# Walking a Nanobody Across the Surface of Holo-[acyl-carrier-protein] Synthase

The target is holo-[acyl-carrier-protein] synthase from Actinomycetota, and the binder is a nanobody; both are numbered sequentially along the chains shown.

Target sequence: MIPVAVGTDVVEVDRIRRALDRTPTLEARVFTSDEIAYCRAAREPWQRFAARWAAKEAVIKCLGGGLPGLDPHGIEVAHLADGAPTVRLSGDVRRRAEERGIERWLVSLSHERTVATATAIALAAM

Starting nanobody sequence: QVQLQESGGGLVQAGGSLRLSCAASGRTDSIVSMGWFRQAPGKEREFVAAVNFISDNIYNADSVKGRFTISRDNAKNTVSLQMNSLKPEDTAVYYCAADNGRWLNVKDVDYWGQGTQVTVSS

In silico complex, binder last:
């Protein structure tokens, strides 16, 4: 497996909070029910939402960045048994990754009180 | 409901520049992204550039990278497309697009403008 793309994104936590507050339907359009449940289990969910937003953007950047219509709902941040983050792709996003020969993803998410960041690395067969 | 109005199209010689503008009105507080598509005669409508209003991320099609720059007026729901080093292949109707939940998909764009013609002569 070799890395074929890397994407990173940084987003302000308060921008995510305001967007979700302002547009009630946005949460479900962007995040899966499992992601929402994970985020809202925290006393302050906004950092978790922002980190997932950044992860979705980072994956999109790996897929060319100039390809509109990639559904962020189809990019799910999930956790492995040891708690490490991973991404699961579905729908049009999965098909785009397959077209590019991408077989695996590495993802890392981090946040502070005001900023969230994520990095995604796309891996293809040698 | 959102209404999109384009302006700035026209005729220009190859190597020249144009600036397109698109203003959104109506229920604009739910807009997540805005951008531009284009359609040449006999071809499918294709993505040009977009900006995500939440993250400020900018996306460009490979065919226009380095030549076209999308920008947003933060105080208004207006996006502009600065088109430099224009080529005859850039001749098309340019459509403004807006989406209130996805990163603009030509099949699922929530709102389209009427389009503005850009013609690049050799």
């Amino acid at each position: 497996m070799i890395p074929v793309a890397v994407g990173t994104d940084v987003v302000e936590v308060d921008r995510i909070r305001r967007a979700l507050d302002r547009t009630p339907t946005l949460e479900a359009r962007v995040f899966t029910s499992d992601e929402i449940a994970y985020c809202r289990a925290a006393r302050e969910p906004w950092q978790r939402f922002a980190a997932r937003w950044a992860a979705k953007e980072a994956v999109i950047k790996c897929l060319g960045g100039g390809l509109p219509g990639l559904d962020p709902h189809g990019i799910e941040v999930a956790h492995l048994a040891d708690g490490a983050p991973t991404v699961r792709l579905s729908g049009d996003v999965r098909r785009r990754a397959e077209e590019r020969g991408i077989e695996r993803w590495l993802v890392s998410l981090s946040h502070e009180r005001t900023v969230a960041t994520a990095t995604a690395i796309a891996l293809a067969a040698m | 409901q959102v209404q999109l109005q384009e302006s700035g199209g026209g005729l220009v010689q190859a190597g020249g520049s144009l600036r397109l503008s698109c203003a959104a009105s109506g229920r604009t507080d739910s807009i997540v992204s805005m951008g531009w598509f284009r359609q040449a005669p006999g071809k499918e409508r294709e993505f040009v550039a977009a900006v995500n209003f939440i993250s400020d991320n900018i996306y460009n099609a490979d065919s226009v990278k380095g030549r076209f720059t999308i920008s947003r007026d933060n105080a208004k729901n207006t996006v502009s497309l600065q088109m430099n080093s224009l080529k005859p292949e850039d001749t098309a109707v340019y459509y403004c697009a807006a989406d209130n939940g996805r990163w603009l998909n030509v099949k699922d764009v929530d709102y389209w403008g009427q389009g503005t013609q850009v013609t690049v002569s050799s």

Every structure and every outcome below is a structure prediction model's opinion of the interface, not a laboratory measurement.

## 1. Ser30Gly

The first mutant carried the change Ser30Gly in CDR1 of the binder. In the template, here the starting design, Ser30 made only slight contact with the target's Thr23. Taken alone, the Ser30Gly variant was predicted to bind the target about as tightly as the template, so the template stayed as it was. Gly30 kept the same slight contact with Thr23. Serine's small side chain had probably been contributing little, so there was little to lose by removing it.

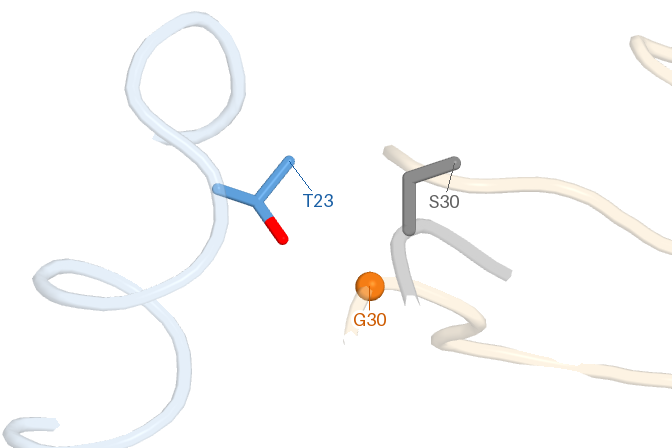
Close-up of Ser30Gly, with the old side chain in gray, the new residue in orange and the target's Thr23 in blue. The close-ups each come from a single predicted structure, whose polar contacts are dashed; a bond that most other predictions lack is treated as absent in the text.

## 2. Ser30Arg

The next mutant changed the same residue in the other direction, from small to long and positively charged: Ser30Arg. The old serine, as before, only grazed Thr23 of the target. Scored as a prediction, the Ser30Arg variant came out beneficial, and it became the new template. Arg30 now lay against Thr23, and elsewhere the binder's Ile54 gained a contact with the target's Arg15. A likely reason is reach: arginine is long enough to cover a surface that serine and glycine hardly met.

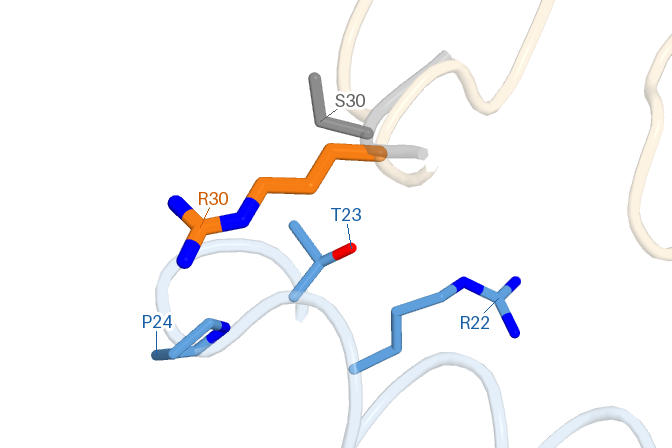
Close-up of Ser30Arg, with the target's Arg22, Thr23 and Pro24.

## 3. Leu104Pro

Attention moved to CDR3, the long loop that supplies much of this binder's contact. The change was Leu104Pro. In the template, the Leu104 side chain had only a light touch on the target's Pro68. Leu104Pro, applied to this binder, was predicted to yield a looser binder of the target, and the change was dropped. Pro104 had no lasting contact with the target, and Arg30 lost its hold on Thr23, although the binder's Arg102 now rested against the target's Arg29. Proline restricts the backbone, so the loop may have settled less favorably; the lost side-chain contact alone was small.

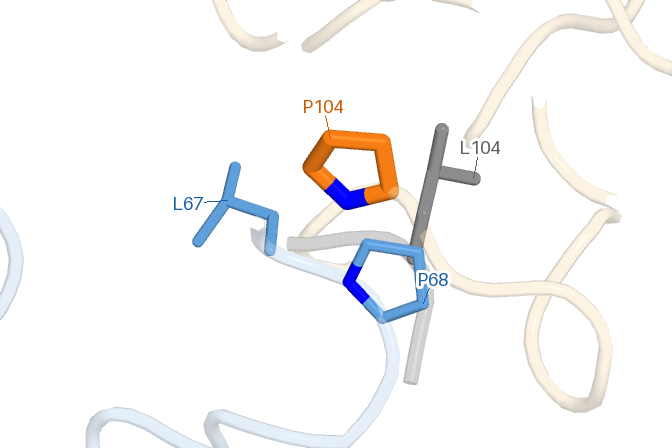
Close-up of Leu104Pro, with the target's Leu67 and Pro68.

## 4. Arg102Met

Two positions back in CDR3, the change was Arg102Met. Arg102 sat close to the target's Arg29, placing two positive charges near each other. The Arg102Met variant's engagement with the target was predicted to intensify, and this mutant became the new template. Met102 lay against Val30, Trp53, Lys56, Glu57 and Pro72 of the target. Around it, Arg30 gained contact with Arg22, and Trp103 gained Leu70 and Asp71 while giving up its packing against Glu57. The likely reason is that methionine is uncharged and greasy, which suits a largely nonpolar patch and removes the repulsion from Arg29.

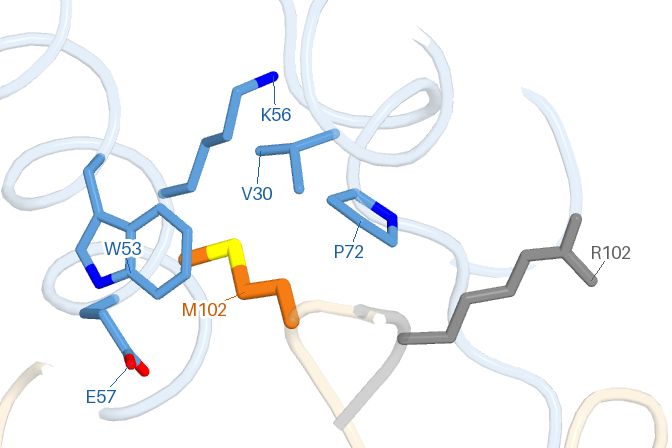
Close-up of Arg102Met, with the target's Val30, Trp53, Lys56, Glu57 and Pro72.

## 5. Trp103Glu

The neighboring residue came next, with the change Trp103Glu. Trp103 was among the most heavily engaged residues in the template: it covered the target's Lys56, Ile60, Leu67, Leu70, Asp71, Pro72 and Ile75, and hydrogen-bonded to Glu57. Taken alone, the Trp103Glu variant was predicted to bind the target less tightly than the template, which was kept. Glu103 was left near Asp71, a like charge, and had none of the tryptophan's broad contact. Tyr59 of the binder did pick up Ile60 and Gly65, but this evidently did not compensate. The inference is that a smaller, negatively charged side chain cannot replace a large aromatic one here.

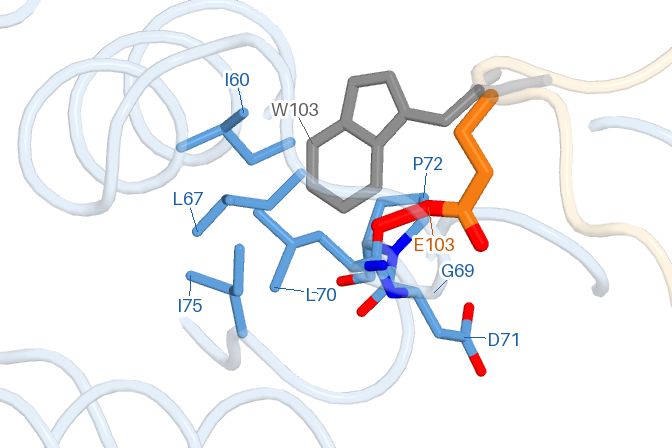
Close-up of Trp103Glu, with the target's Ile60, Leu67, Gly69, Leu70, Asp71, Pro72 and Ile75.

## 6. Ile54Phe

In CDR2, the change was Ile54Phe. Ile54 nestled against Arg15, Ile16, Ala19 and Trp53 of the target, and its backbone hydrogen-bonded to Arg15. Scored as a prediction, the Ile54Phe variant was strongly detrimental, and the template was unchanged. Phe54 kept the backbone hydrogen bond and most of the packing, and even added Leu26, but Tyr59 and Trp103 both lost contact with Leu67. Its own contacts therefore don't account for so large a drop. One possibility is that the bulkier ring fits this spot poorly and disturbs its neighbors.

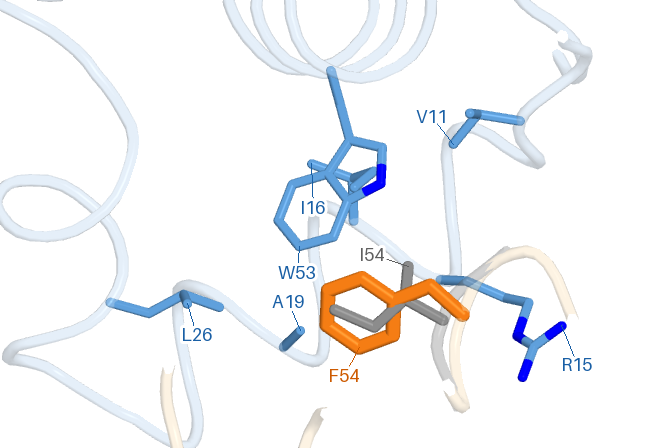
Close-up of Ile54Phe, with the target's Val11, Arg15, Ile16, Ala19, Leu26 and Trp53.

## 7. Leu104Arg

Position 104 was revisited with a long, charged side chain: Leu104Arg. Leu104 in the current template made only a faint contact with the target's Leu67. Leu104Arg, applied to this binder, was predicted to yield a looser binder of the target, so it was not carried forward. Arg104 lay against Asp71, an opposite charge, but also came near Arg29, a like one. Meanwhile Met102 and Trp103 both lost contact with Lys56, and Trp103 lost its hydrogen bond to Glu57. The new side chain probably brought unhelpful positive charge close to Arg29.

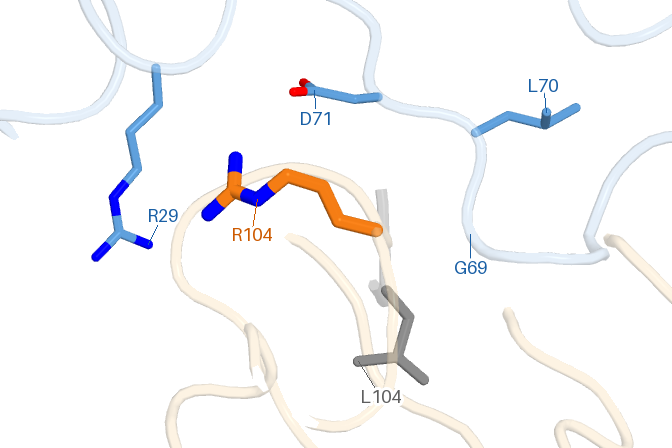
Close-up of Leu104Arg, with the target's Arg29, Gly69, Leu70 and Asp71.

## 8. Phe53Leu

The following mutant changed another CDR2 residue, Phe53Leu. Phe53 met the target through its backbone, which hydrogen-bonded to Arg15. The Phe53Leu variant's engagement with the target was predicted to remain steady, and the template stayed in place. Leu53 made only a passing contact with Arg15, while Asn57 gained packing against Glu57. Since the Phe53 side chain had no clear contact of its own, trading its ring for a smaller nonpolar group probably cost little.

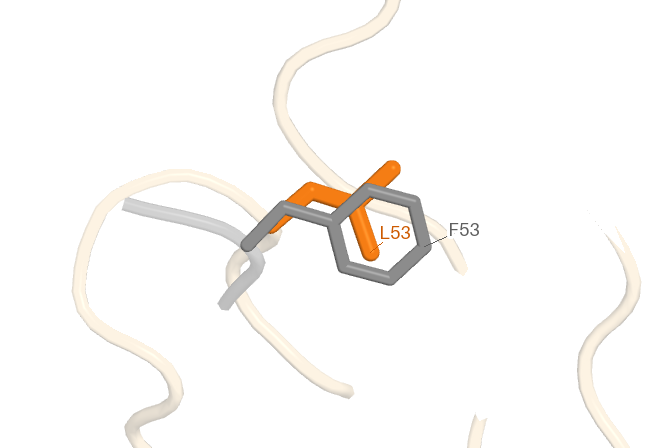
Close-up of Phe53Leu, where no target residue is close enough to be drawn.

## 9. Gly101Asp

Back in CDR3, the change Gly101Asp put a negative charge next to Met102. Gly101 had been only marginally in contact with the target's Leu26 and Arg29. Taken alone, the Gly101Asp variant was predicted to bind the target about as tightly as the template, which was retained. Asp101 lay against Arg29, and the backbone of the binder's Asn100 gained a hydrogen bond to that same arginine. Opposite charges should be compatible here, but the added contacts brought no predicted gain, and nothing in the modelled interface shows why.

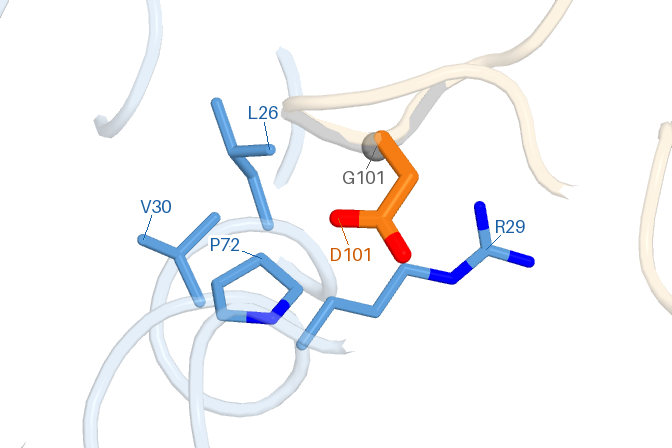
Close-up of Gly101Asp, with the target's Leu26, Arg29, Val30 and Pro72.

## 10. Asp56Gln

The next change, Asp56Gln, removed a charge from CDR2. Asp56 formed a salt bridge with the target's Arg15. Scored as a prediction, the Asp56Gln variant was inconsequential, and the template was kept. Gln56 still rested against Arg15, though without the salt bridge. Elsewhere Trp103 gained packing against Glu57, and Asp29 lost its packing against Arg22. The salt bridge probably adds little beyond what a polar side chain of similar reach can supply.

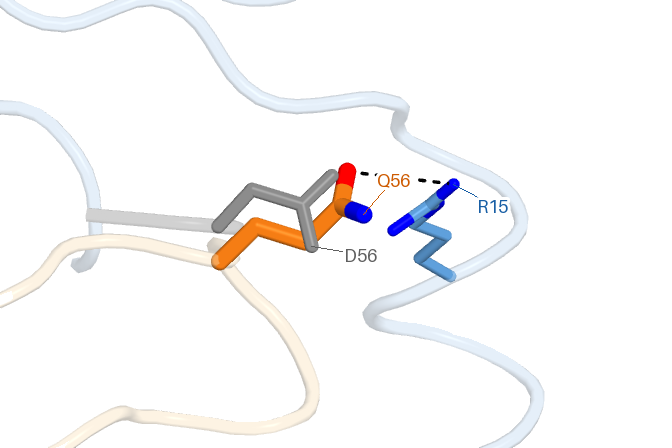
Close-up of Asp56Gln, with the target's Arg15.

## 11. Trp103Asp

Tryptophan 103 was tested again, this time with an even shorter acid: Trp103Asp. The template's Trp103 still spanned Lys56, Ile60, Leu67, Leu70, Asp71, Pro72 and Ile75, with its hydrogen bond to Glu57. Trp103Asp, applied to this binder, was predicted to yield a much looser binder of the target, and it was set aside. Asp103 touched only Pro72. As with glutamate, the likely cause is the loss of a large aromatic surface from a mostly nonpolar site.

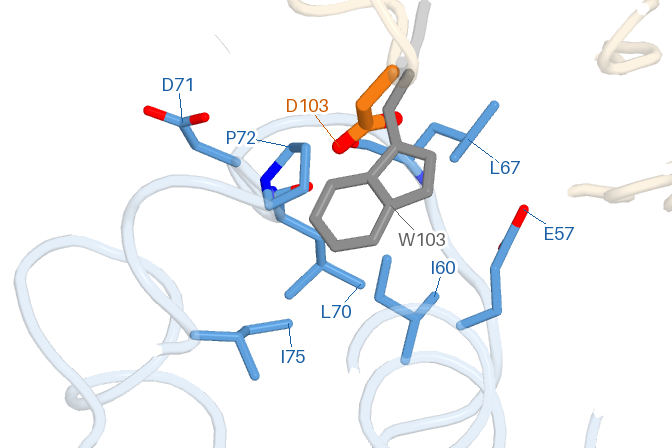
Close-up of Trp103Asp, with the target's Glu57, Ile60, Leu67, Leu70, Asp71, Pro72 and Ile75.

## 12. Asn105Tyr

Further along CDR3, the change was Asn105Tyr. Asn105 lay against the target's Gly69. The Asn105Tyr variant's engagement with the target was predicted to intensify, making this mutant the new template. Tyr105 reached Leu70 and Asp71 instead. Arg30 gained Pro24, Phe47 gained Gly69 and Tyr59 gained packing against Glu57, while Asp29 lost its packing on Arg22, and Ser55 and Asn57 lost hydrogen bonds to Glu57 and Asp9 respectively. The larger aromatic side chain probably covers more of the target's loop than asparagine could.

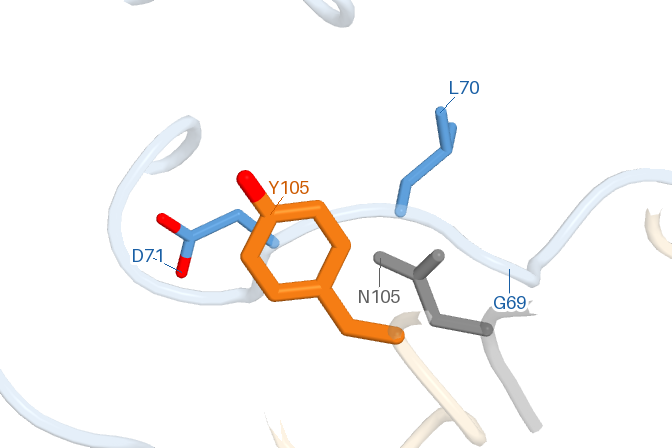
Close-up of Asn105Tyr, with the target's Gly69, Leu70 and Asp71.

## 13. Met102Arg

This mutant restored the original arginine within the current template: Met102Arg. Met102 was in contact with Val30, Trp53, Lys56, Glu57 and Pro72 of the target. Taken alone, the Met102Arg variant was predicted to bind the target far less tightly than the template, which remained unchanged. Arg102 formed a salt bridge with Asp71 and touched Pro72, but again sat near the like-charged Arg29. Hydrogen bonds from Ser55 to Glu57 and from Asn57 to Asp9 returned, yet these did not rescue the prediction. The loss of nonpolar contact probably outweighed the new salt bridge.

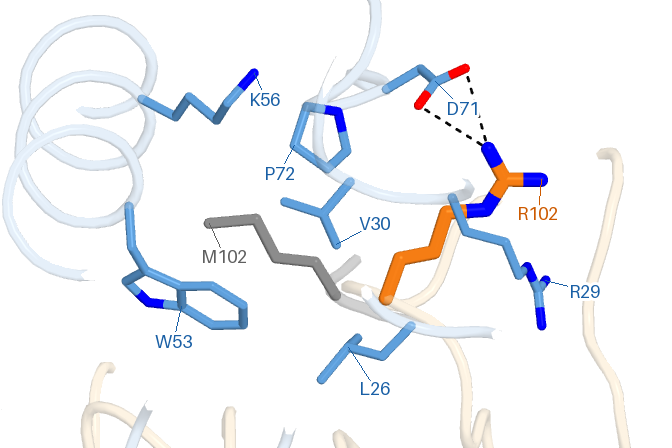
Close-up of Met102Arg, with the target's Leu26, Arg29, Val30, Trp53, Lys56, Asp71 and Pro72.

## 14. Met102Gly

The same methionine was then cut back to nothing: Met102Gly. The contacts at stake were again those with Val30, Trp53, Lys56, Glu57 and Pro72. Scored as a prediction, the Met102Gly variant was severely detrimental, and the template stood. Gly102 kept no steady contact with the target, and Trp103 lost Leu70 and Asp71. Some polar contacts appeared in CDR2, including the Ser55 and Asn57 hydrogen bonds. Removing the charge is evidently not enough; the site seems to need nonpolar bulk as well.

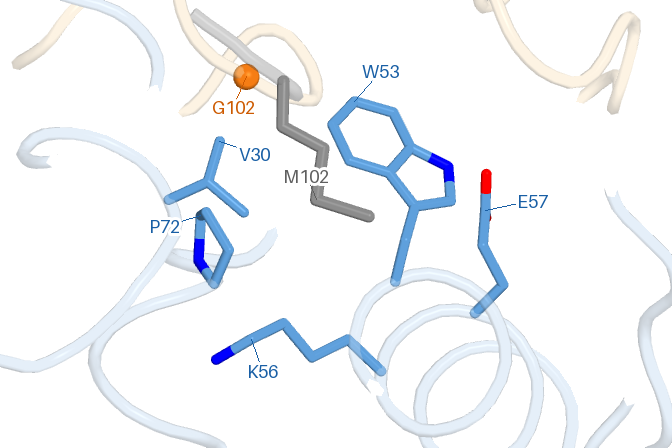
Close-up of Met102Gly, with the target's Val30, Trp53, Lys56, Glu57 and Pro72.

## 15. Leu104Tyr

Position 104 received an aromatic residue in the change Leu104Tyr. Leu104 had only a slight contact with the target's Gly69. Leu104Tyr, applied to this binder, was predicted to yield a far looser binder of the target, and the template was kept. Tyr104 itself made only slight contact with Pro68 and Gly69. Nearby, Tyr59 lost its packing against Glu57 and Pro68, and Phe47 shifted from Gly69 to Gly66. The direct contacts hardly changed, so they don't explain the size of the drop; added bulk disturbing the neighbors is one possibility.

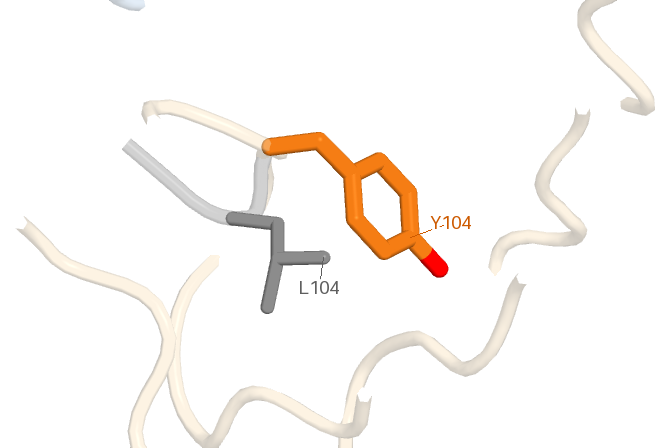
Close-up of Leu104Tyr, where no target residue is close enough to be drawn.

## 16. Tyr59Phe

Returning to CDR2, this mutant removed a single hydroxyl group: Tyr59Phe. Tyr59 hydrogen-bonded to the target's Glu57 and lay against Glu57 and Pro68. The Tyr59Phe variant's engagement with the target was predicted to fade sharply, so the template was left standing. Phe59 contacted Ile60 instead, without the hydrogen bond, while Trp103 lost Pro68 and Asp108 lost its packing on Arg29. The likely reason is that phenylalanine keeps the ring but cannot offer Glu57 a polar partner.

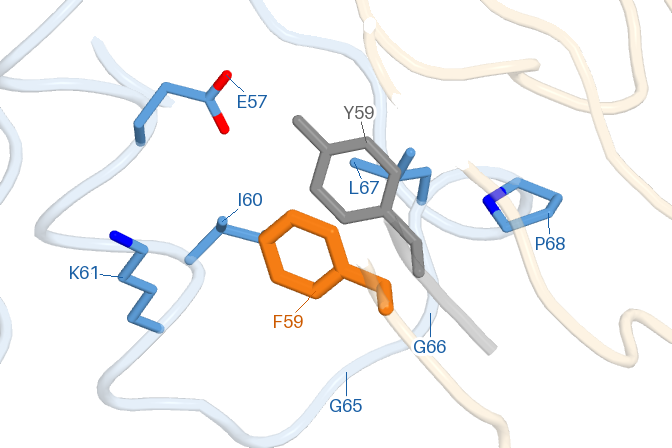
Close-up of Tyr59Phe, with the target's Glu57, Ile60, Lys61, Gly65, Gly66, Leu67 and Pro68.

## The final design

The best design overall was the mutant from section 12, which combines Ser30Arg, Arg102Met and Asn105Tyr. It was predicted to bind far better than the starting nanobody, with a confidently modelled interface.

Final nanobody sequence: QVQLQESGGGLVQAGGSLRLSCAASGRTDRIVSMGWFRQAPGKEREFVAAVNFISDNIYNADSVKGRFTISRDNAKNTVSLQMNSLKPEDTAVYYCAADNGMWLYVKDVDYWGQGTQVTVSS

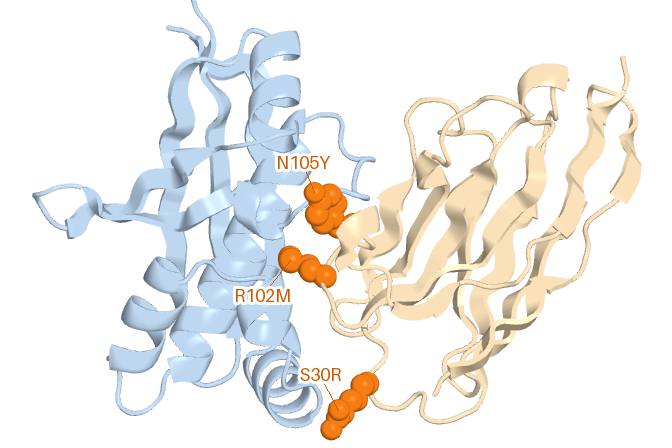
The whole final complex, with the target in pale blue, the binder in pale orange and the side chains that differ from the start as orange spheres.

## What this target wants from a binder

The predictions favor a CDR3 that presents nonpolar and aromatic side chains to the surface formed by Val30, Trp53, Ile60, Leu70, Pro72 and Ile75 of the target. Position 102 wants an uncharged, nonpolar side chain with some bulk: methionine was favored over both arginine and glycine. Position 103 wants its large tryptophan, and acids there should be avoided. Position 105 favored tyrosine over asparagine, though no other residue was tried.

CDR2 supplies a more specific fit. Position 59 favors tyrosine, whose hydroxyl appears to matter beside Glu57, and position 54 favors isoleucine over the bulkier phenylalanine. In CDR1, position 30 rewards a long arginine near Thr23, whereas serine and glycine were about equal.

Leucine 104 is a caution. Proline, arginine and tyrosine were all predicted to be worse, although leucine's own side chain touches little, so few contacts don't guarantee freedom to change. By contrast, the single substitutions tried at positions 53, 56 and 101 made little predicted difference. Finally, charge needs care: extra positive charge near Arg29 accompanied weaker predictions at positions 102 and 104, and even a new salt bridge to Asp71 did not make up for lost nonpolar contact.